# Shaping a nanobody interface against a HicB family protein

The target is a bacterial HicB family protein, or possibly one domain of it: MLVKAEAYYDGKFWCARGIGADFFTQGRTLDELLRNAKEAAGLHFAGSRPRGKALTLLLLSETEVPRGKTAAG

The starting binder is a nanobody of 116 residues: QLQLVESGGGLVQAGGSMRLSCAASGSISGYPMGWHRQAPGKQRELVAAIGSRSTYYDDSVKGRFTISRDNTKNTVYLQMNSLKVEDTAVYYCARMDPANDWEPYWGQGTQVTVSS

Folding the sequences together gives this model.
Amino acid sequence: MLVKAEAYYDGKFWCARGIGADFFTQGRTLDELLRNAKEAAGLHFAGSRPRGKALTLLLLSETEVPRGKTAAG
Amino acid sequence: QLQLVESGGGLVQAGGSMRLSCAASGSISGYPMGWHRQAPGKQRELVAAIGSRSTYYDDSVKGRFTISRDNTKNTVYLQMNSLKVEDTAVYYCARMDPANDWEPYWGQGTQVTVSS
Repeated sequence: MLVKAEAYYDGKFWCARGIGADFFTQGRTLDELLRNAKEAAGLHFAGSRPRGKALTLLLLSETEVPRGKTAAG
Repeated sequence: QLQLVESGGGLVQAGGSMRLSCAASGSISGYPMGWHRQAPGKQRELVAAIGSRSTYYDDSVKGRFTISRDNTKNTVYLQMNSLKVEDTAVYYCARMDPANDWEPYWGQGTQVTVSS
């Protein structure tokens, strides 16, 4: 069973919001976010997912790639 | 061996409030905990769950029910407000274990009956 979430950094915490499922969580690091998102997704689907079917979390993040700097001065 | 004992159920009029408690015989710290319910002729359904940083509520109870925990007392609570006849069910406390496929460990259940 695939669960999707949007992951982003808000300037203070890493955050995750479910896509198609109403959950939200955060973490101080990306590793902590992943642990917390696994919990949030697990809680959300604990009553509905079929027994023996793995729950897989896909985190999607949009991140700006900084422009290269040329030596100007 | 872990035992989960629910209490606080009973008969209540529609629109009323009730608080369920689930006392654990051992530590529940670090485990997600849940309240499920089973109405006559229906399958058991997850009503609310609480983890270390997250809560979950079924849409049918959002805004009316609140799950909470006190890890120092090994107790989980379900505060139920604005009760409806359709909330009538046996309510079960469960410990869930992410390391074991979220397999629930069930309590004995407590009857909640909402009369109109």

Numbering is sequential along each chain and follows no antibody scheme. All structures and changes in binding are computed, and none has been confirmed by measurement.

The site centers on the target's helical stretch from Asn36 to Gly47 and the following loop, which carries Arg49 and Arg51. The binder's CDR2 loop lies along the helix, hydrogen bonding with target Glu39 and covering target Leu43, while CDR3 reaches both the helix and the arginines. From the framework, Leu46 rests on target Ala46 and Gly47, and Lys62 pairs with target Asp22.

Each round edits the template, meaning the best binder so far.

## Round 1

Serine 54 goes to tyrosine and tyrosine 56 to asparagine in CDR2, and aspartate 101 to tryptophan in CDR3. Predicted affinity falls.

The pose shifts. Tyr54 adds contact with target Thr25, but position 56 leaves target Leu43 and His44 for Phe23 and Phe24. Trp101 lies against target Glu39, giving up the aspartate's bonds to target Arg49 and Gly52. The new packing probably fails to repay these losses.

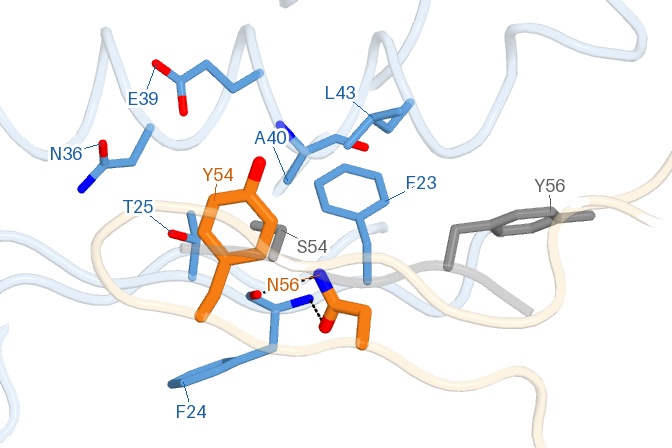
Serine 54 to tyrosine and tyrosine 56 to asparagine, with old side chains gray, new ones orange, and target residues including Phe24, Thr25 and Leu43 blue. Throughout, dashed lines are the polar contacts of just the one model drawn; the text goes by what most predictions agree on, which may be fewer bonds.

## Round 2

Editing proline 98 to isoleucine in CDR3 is predicted to impair binding.

The proline has no lasting contact, whereas Ile98 lies against target Glu39, Gly42 and Leu43 and bonds through its backbone to target Arg49. Binder Trp102, however, loses its hold on that same Gly42 and Leu43. One hydrophobic group replaces another, an exchange that apparently does not pay in this template.

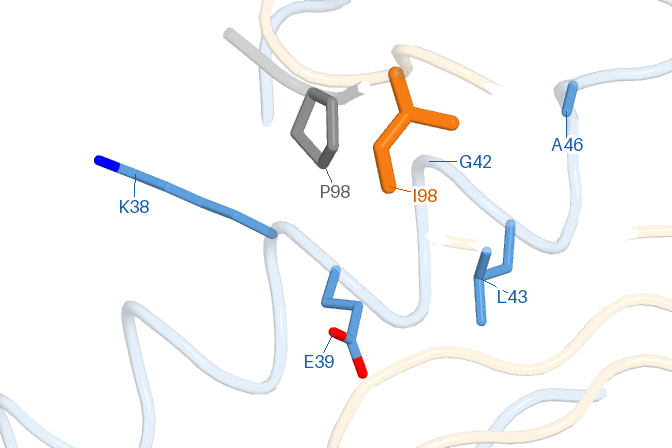
Proline 98 to isoleucine, beside target Glu39, Gly42 and Leu43.

## Round 3

Proline 32 to glycine in CDR1 joins isoleucine 50 to asparagine and serine 54 to methionine in CDR2. The variant ranks lower.

In the template, Pro32 and Ile50 graze target Leu43, and Ser54 rests on target Ala40. The variant cannot be placed reliably, so its contacts are unknown. A looser CDR1 or less nonpolar cover for the leucine might contribute.

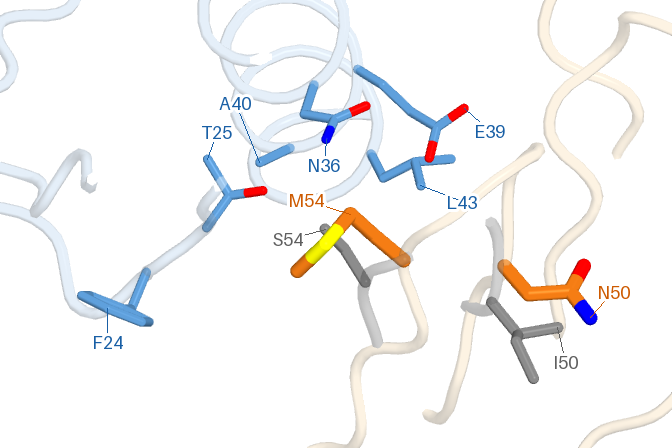
Serine 54 to methionine and isoleucine 50 to asparagine, near target Ala40 and Leu43.

## Round 4

With arginine 53 changed to phenylalanine in CDR2, predicted affinity holds about level, and the template stays.

Both residues lean on target Asn36 and bond through the backbone to target Glu39. The ring adds packing against that glutamate, while a hydrogen bond to it passes from binder Ser52 to Ser54. The positive charge appears dispensable.

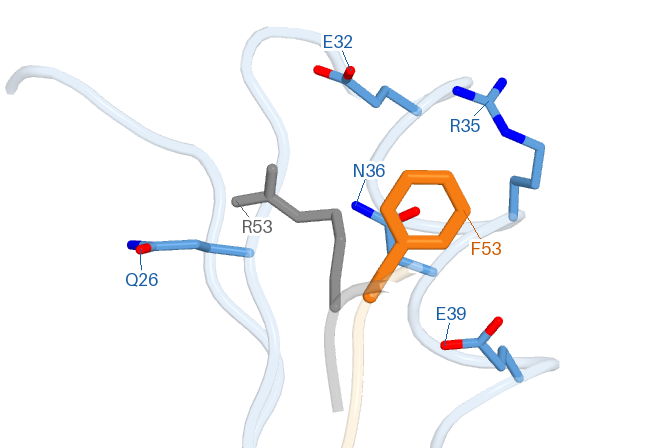
Arginine 53 to phenylalanine, with target Arg35, Asn36 and Glu39.

## Round 5

This round takes serine 52 to tyrosine, proline 98 to isoleucine and tryptophan 102 to glycine. The design is predicted to bind far more weakly.

No dependable pose emerges. In the template, Ser52 hydrogen bonds to target Glu39, and Trp102 spans target Glu39, Gly42, Leu43 and Arg49. Removing that broad ring while crowding a small polar position plausibly harms both CDR3 and CDR2.

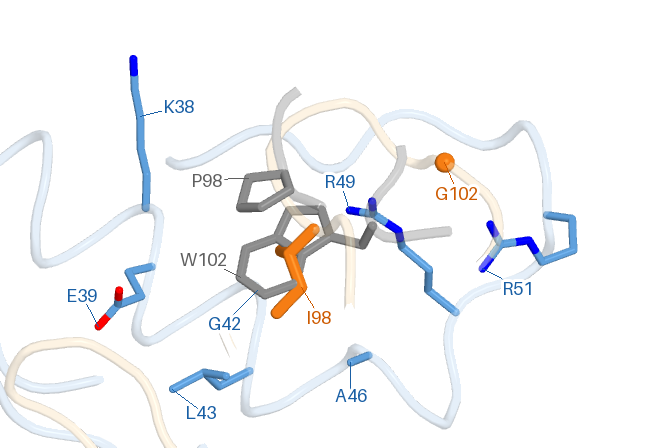
Tryptophan 102 to glycine and proline 98 to isoleucine, overlaid on the template's pose by target Gly42, Leu43 and Arg49.

## Round 6

Arginine 53 to glycine comes with aspartate 101 to leucine and proline 104 to valine. Together they are computed to be strongly unfavorable.

Leucine cannot reproduce the salt bridge from binder Asp101 to target Arg49. The other edits may loosen their loops, although Pro104 in CDR3 has no persistent target contact. With the pose uncertain, these remain conjectures.

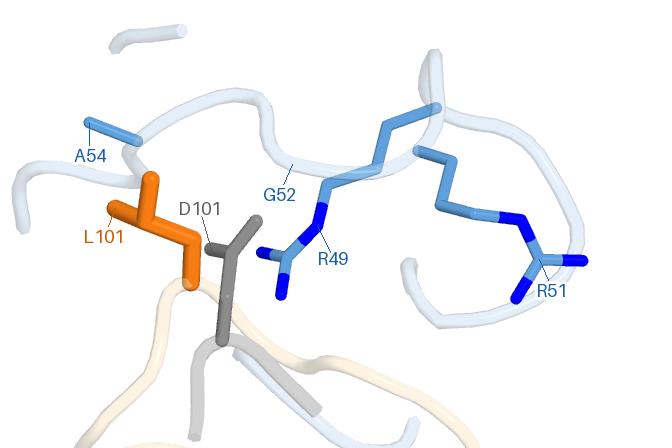
Aspartate 101 to leucine, near target Arg49, Arg51 and Gly52.

## Round 7

The edits are serine 54 to isoleucine, aspartate 101 to glutamate and glutamate 103 to tryptophan. Predicted affinity falls sharply.

In the template's CDR3, Asp101 and Glu103 pair with target Arg49 and Arg51, respectively. Lengthening one acid and removing the other could spoil this charge match, and a branched residue at 54 could crowd the helix. The modelled complex is too doubtful to decide.

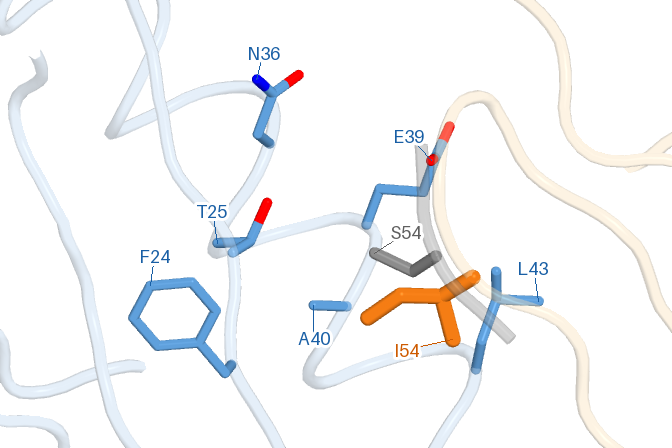
Serine 54 to isoleucine, among target Thr25, Asn36, Glu39 and Ala40.

## Round 8

Aromatic rings enter through proline 32 to phenylalanine, isoleucine 50 to tyrosine and proline 104 to tyrosine. The result ranks far lower.

Binder Pro32 and Ile50 only brush target Leu43, but light contact need not mean room for a ring. Crowding and the loss of proline rigidity are possible causes, with no trustworthy pose to check them against.

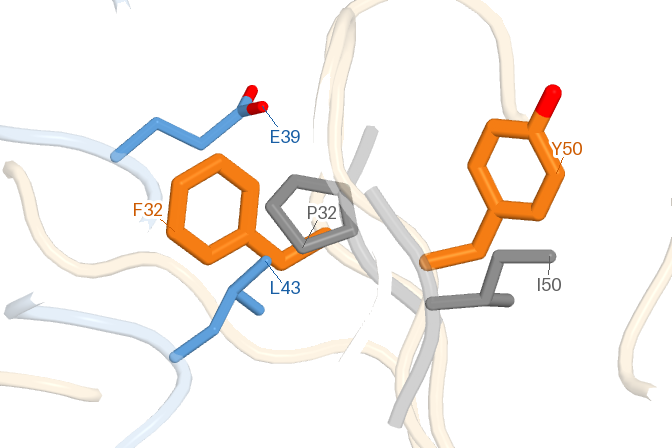
Proline 32 to phenylalanine and isoleucine 50 to tyrosine, beside target Glu39 and Leu43.

## Round 9

Changing proline 32 to leucine, serine 52 to lysine and aspartate 101 to tyrosine is predicted to impair binding severely. The starting design remains the template.

Larger residues replace the short polar side chains that bond to target Glu39 and Arg49. Lysine could in principle pair with the glutamate, but no convincing arrangement is found, and the edits' effects cannot be separated.

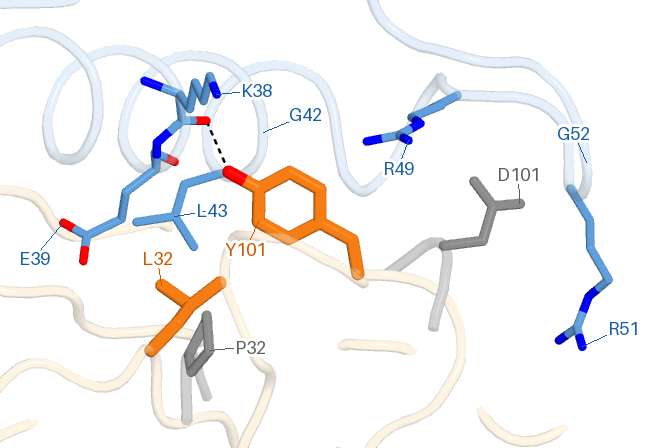
Aspartate 101 to tyrosine and proline 32 to leucine, with target Glu39, Leu43 and Arg49.

## Round 10

Arginine 53 to tyrosine ranks about the same and is not kept.

As with phenylalanine, the contact with target Asn36 and the backbone bond to target Glu39 persist, and binder Ser54 takes over a hydrogen bond from Ser52. Position 53 seems to work mainly through its backbone.

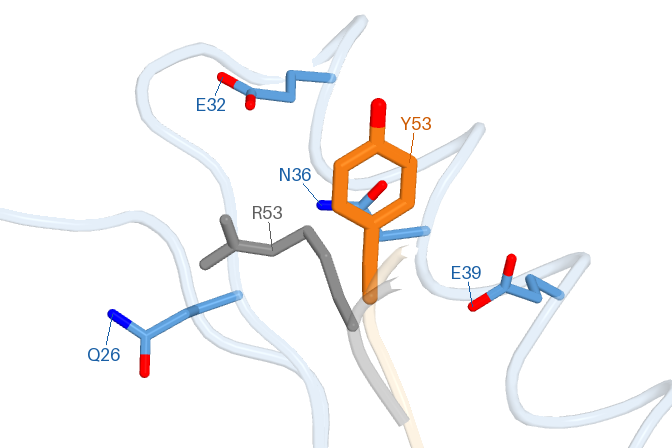
Arginine 53 to tyrosine, near target Glu32, Asn36 and Glu39.

## Round 11

Serine 54 to asparagine is combined with methionine 96 to leucine and proline 98 to isoleucine. The variant is predicted to bind more tightly and becomes the template.

Asn54 still rests on target Ala40 and adds hydrogen bonds to target Thr25, Glu39 and the backbone of Asn36. Its own backbone also bonds to the glutamate. An amide both donates and accepts hydrogen bonds, which suits this polar spot between strand and helix. In CDR3, position 96 still only skims target Ala46, and Ile98 makes no stable contact here. Asn54 is the likeliest contributor, though this round does not isolate it.

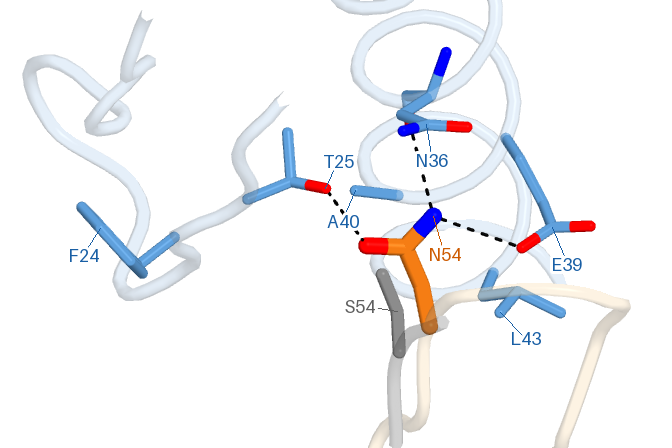
Serine 54 to asparagine, among target Thr25, Asn36, Glu39 and Ala40.

## Round 12

When alanine 99 goes to tyrosine in CDR3, predicted affinity rises, and the edit is carried forward.

The alanine has no regular contact, and the tyrosine only grazes target Lys38, Glu39 and Arg49. Around it, however, binder Ile98 settles onto target Glu39, Gly42 and Leu43, while binder Trp102 leaves the latter two and Asp101 loses its salt bridge to target Arg49. The benefit may be indirect, with tyrosine supporting an exchange that did not pay in round 2.

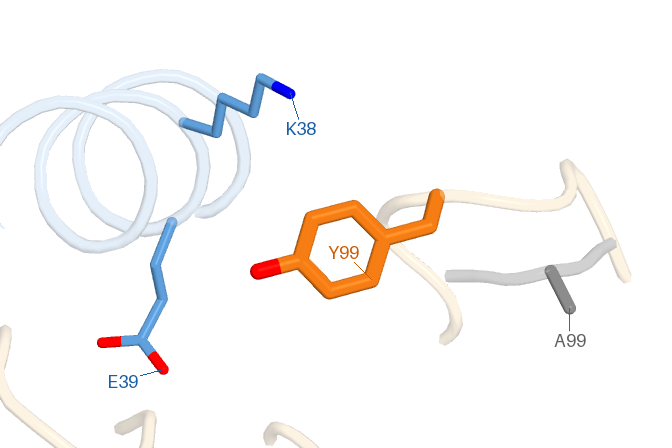
Alanine 99 to tyrosine near target Lys38 and Glu39, with the previous binder overlaid on the new pose.

## Round 13

Returning asparagine 54 to serine is computed to be strongly unfavorable, so the asparagine stays.

Serine retains the bonds to target Glu39 and the contact with target Ala40, but loses target Thr25 and the Asn36 backbone. This single edit isolates position 54 and suggests that the longer amide matters because it bridges strand and helix.

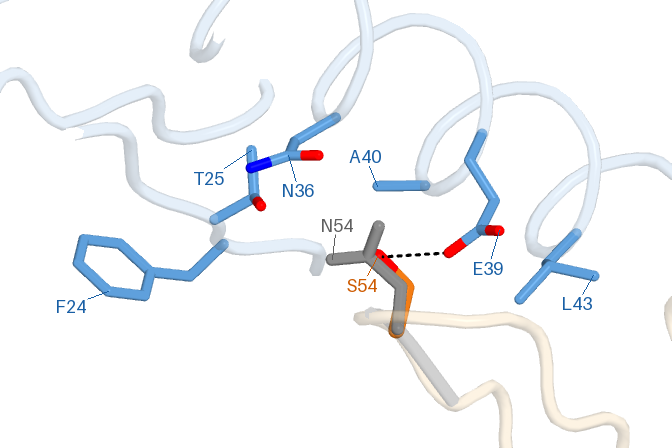
Asparagine 54 to serine, with target Thr25, Asn36 and Glu39.

## Round 14

Trimming isoleucine 50 to valine leaves predicted binding essentially unchanged, and the template keeps isoleucine.

Either side chain only brushes target Leu43. Neighboring binder Ala49 loses its contact with that leucine, at no evident cost.

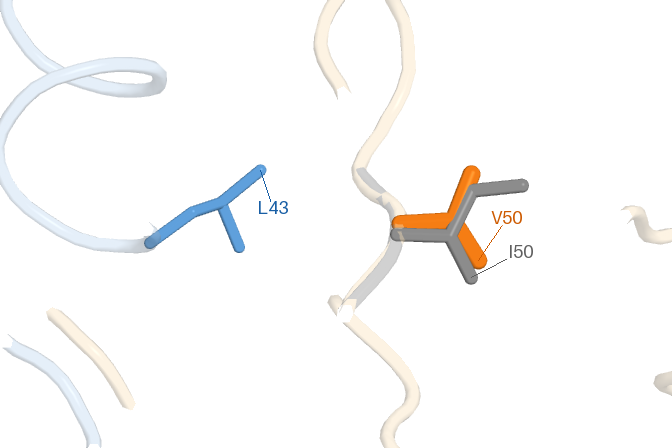
Isoleucine 50 to valine, beside target Leu43.

## Round 15

With isoleucine 98 changed to threonine, the design is predicted to bind more weakly and is set aside.

Threonine preserves the packing against target Gly42 and Leu43 and the backbone bond to target Arg49, but no longer reaches target Glu39. Being smaller and more polar, it probably covers this helix face less well.

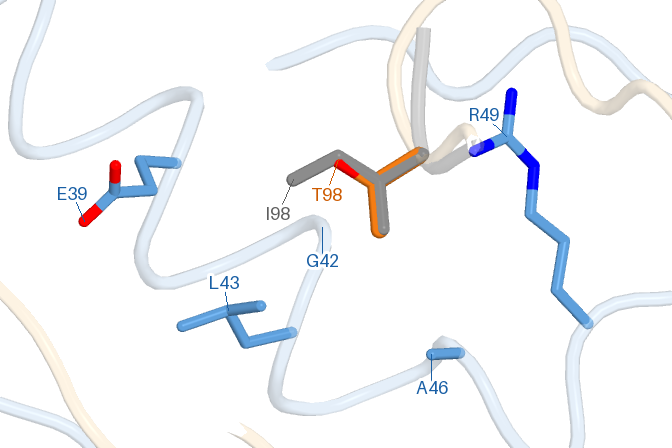
Isoleucine 98 to threonine, with target Glu39, Gly42, Leu43 and Arg49.

## Round 16

Arginine 53 goes to valine, aspartate 101 to glycine and tryptophan 102 to glutamine. The variant ranks higher and becomes the template.

Val53 keeps the arginine's contacts. Gly101 gives up the aspartate's interactions with target Arg51, including a salt bridge, and bonds backbone to backbone with target Gly52. Trp102 by now only skims target Arg51, so glutamine has little packing to replace. Binder Tyr99 gains a backbone bond to target Arg49. Glycine may let CDR3 fit the target loop more closely, but no single edit can be credited.

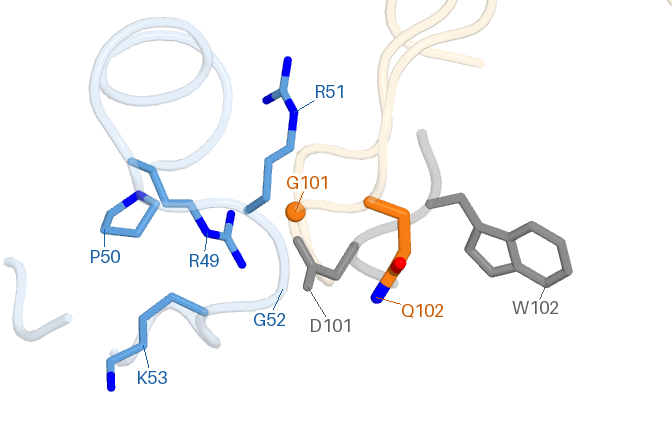
Aspartate 101 to glycine and tryptophan 102 to glutamine, along target Arg49, Arg51 and Gly52.

## What this target wants

The best design comes from round 16 and ranks far higher than the start: QLQLVESGGGLVQAGGSMRLSCAASGSISGYPMGWHRQAPGKQRELVAAIGSVNTYYDDSVKGRFTISRDNTKNTVYLQMNSLKVEDTAVYYCARLDIYNGQEPYWGQGTQVTVSS

It carries Val53, Asn54, Leu96, Ile98, Tyr99, Gly101 and Gln102, and its interface is predicted with confidence.

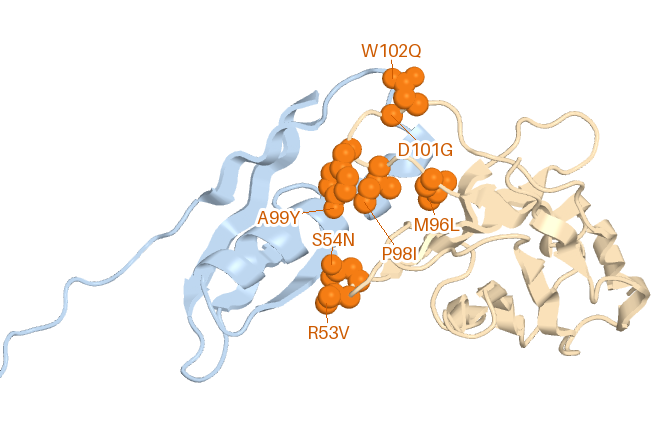
The whole final complex, with the target pale blue, the binder pale orange and side chains that differ from the start as orange spheres.

In CDR2, the predictions favor compact hydrogen bonding side chains around target Glu39. The clearest case is binder Asn54, which also reaches target Thr25 and Asn36, with binder Ser52 alongside. Position 53 accepts varied side chains. Binder Ala49 and Tyr56 cover target Leu43, and framework Leu46 and Lys62 retain their contacts.

In CDR3, the predictions favor hydrophobic Ile98 over target Gly42 and Leu43 when accompanied by Tyr99, which ends up against target Lys38. The backbones of binder residues 98, 99 and 101 hold the target loop, and binder Glu103 supplies an acid for target Arg51. In this arrangement, Asp101 and Trp102 are replaceable.

The predictions disfavor shortening Asn54 to serine or Ile98 to threonine. Combinations that put bulky residues at binder positions 32, 50, 52, 54 or 101 also rank lower, although those rounds cannot assign the loss to any one position.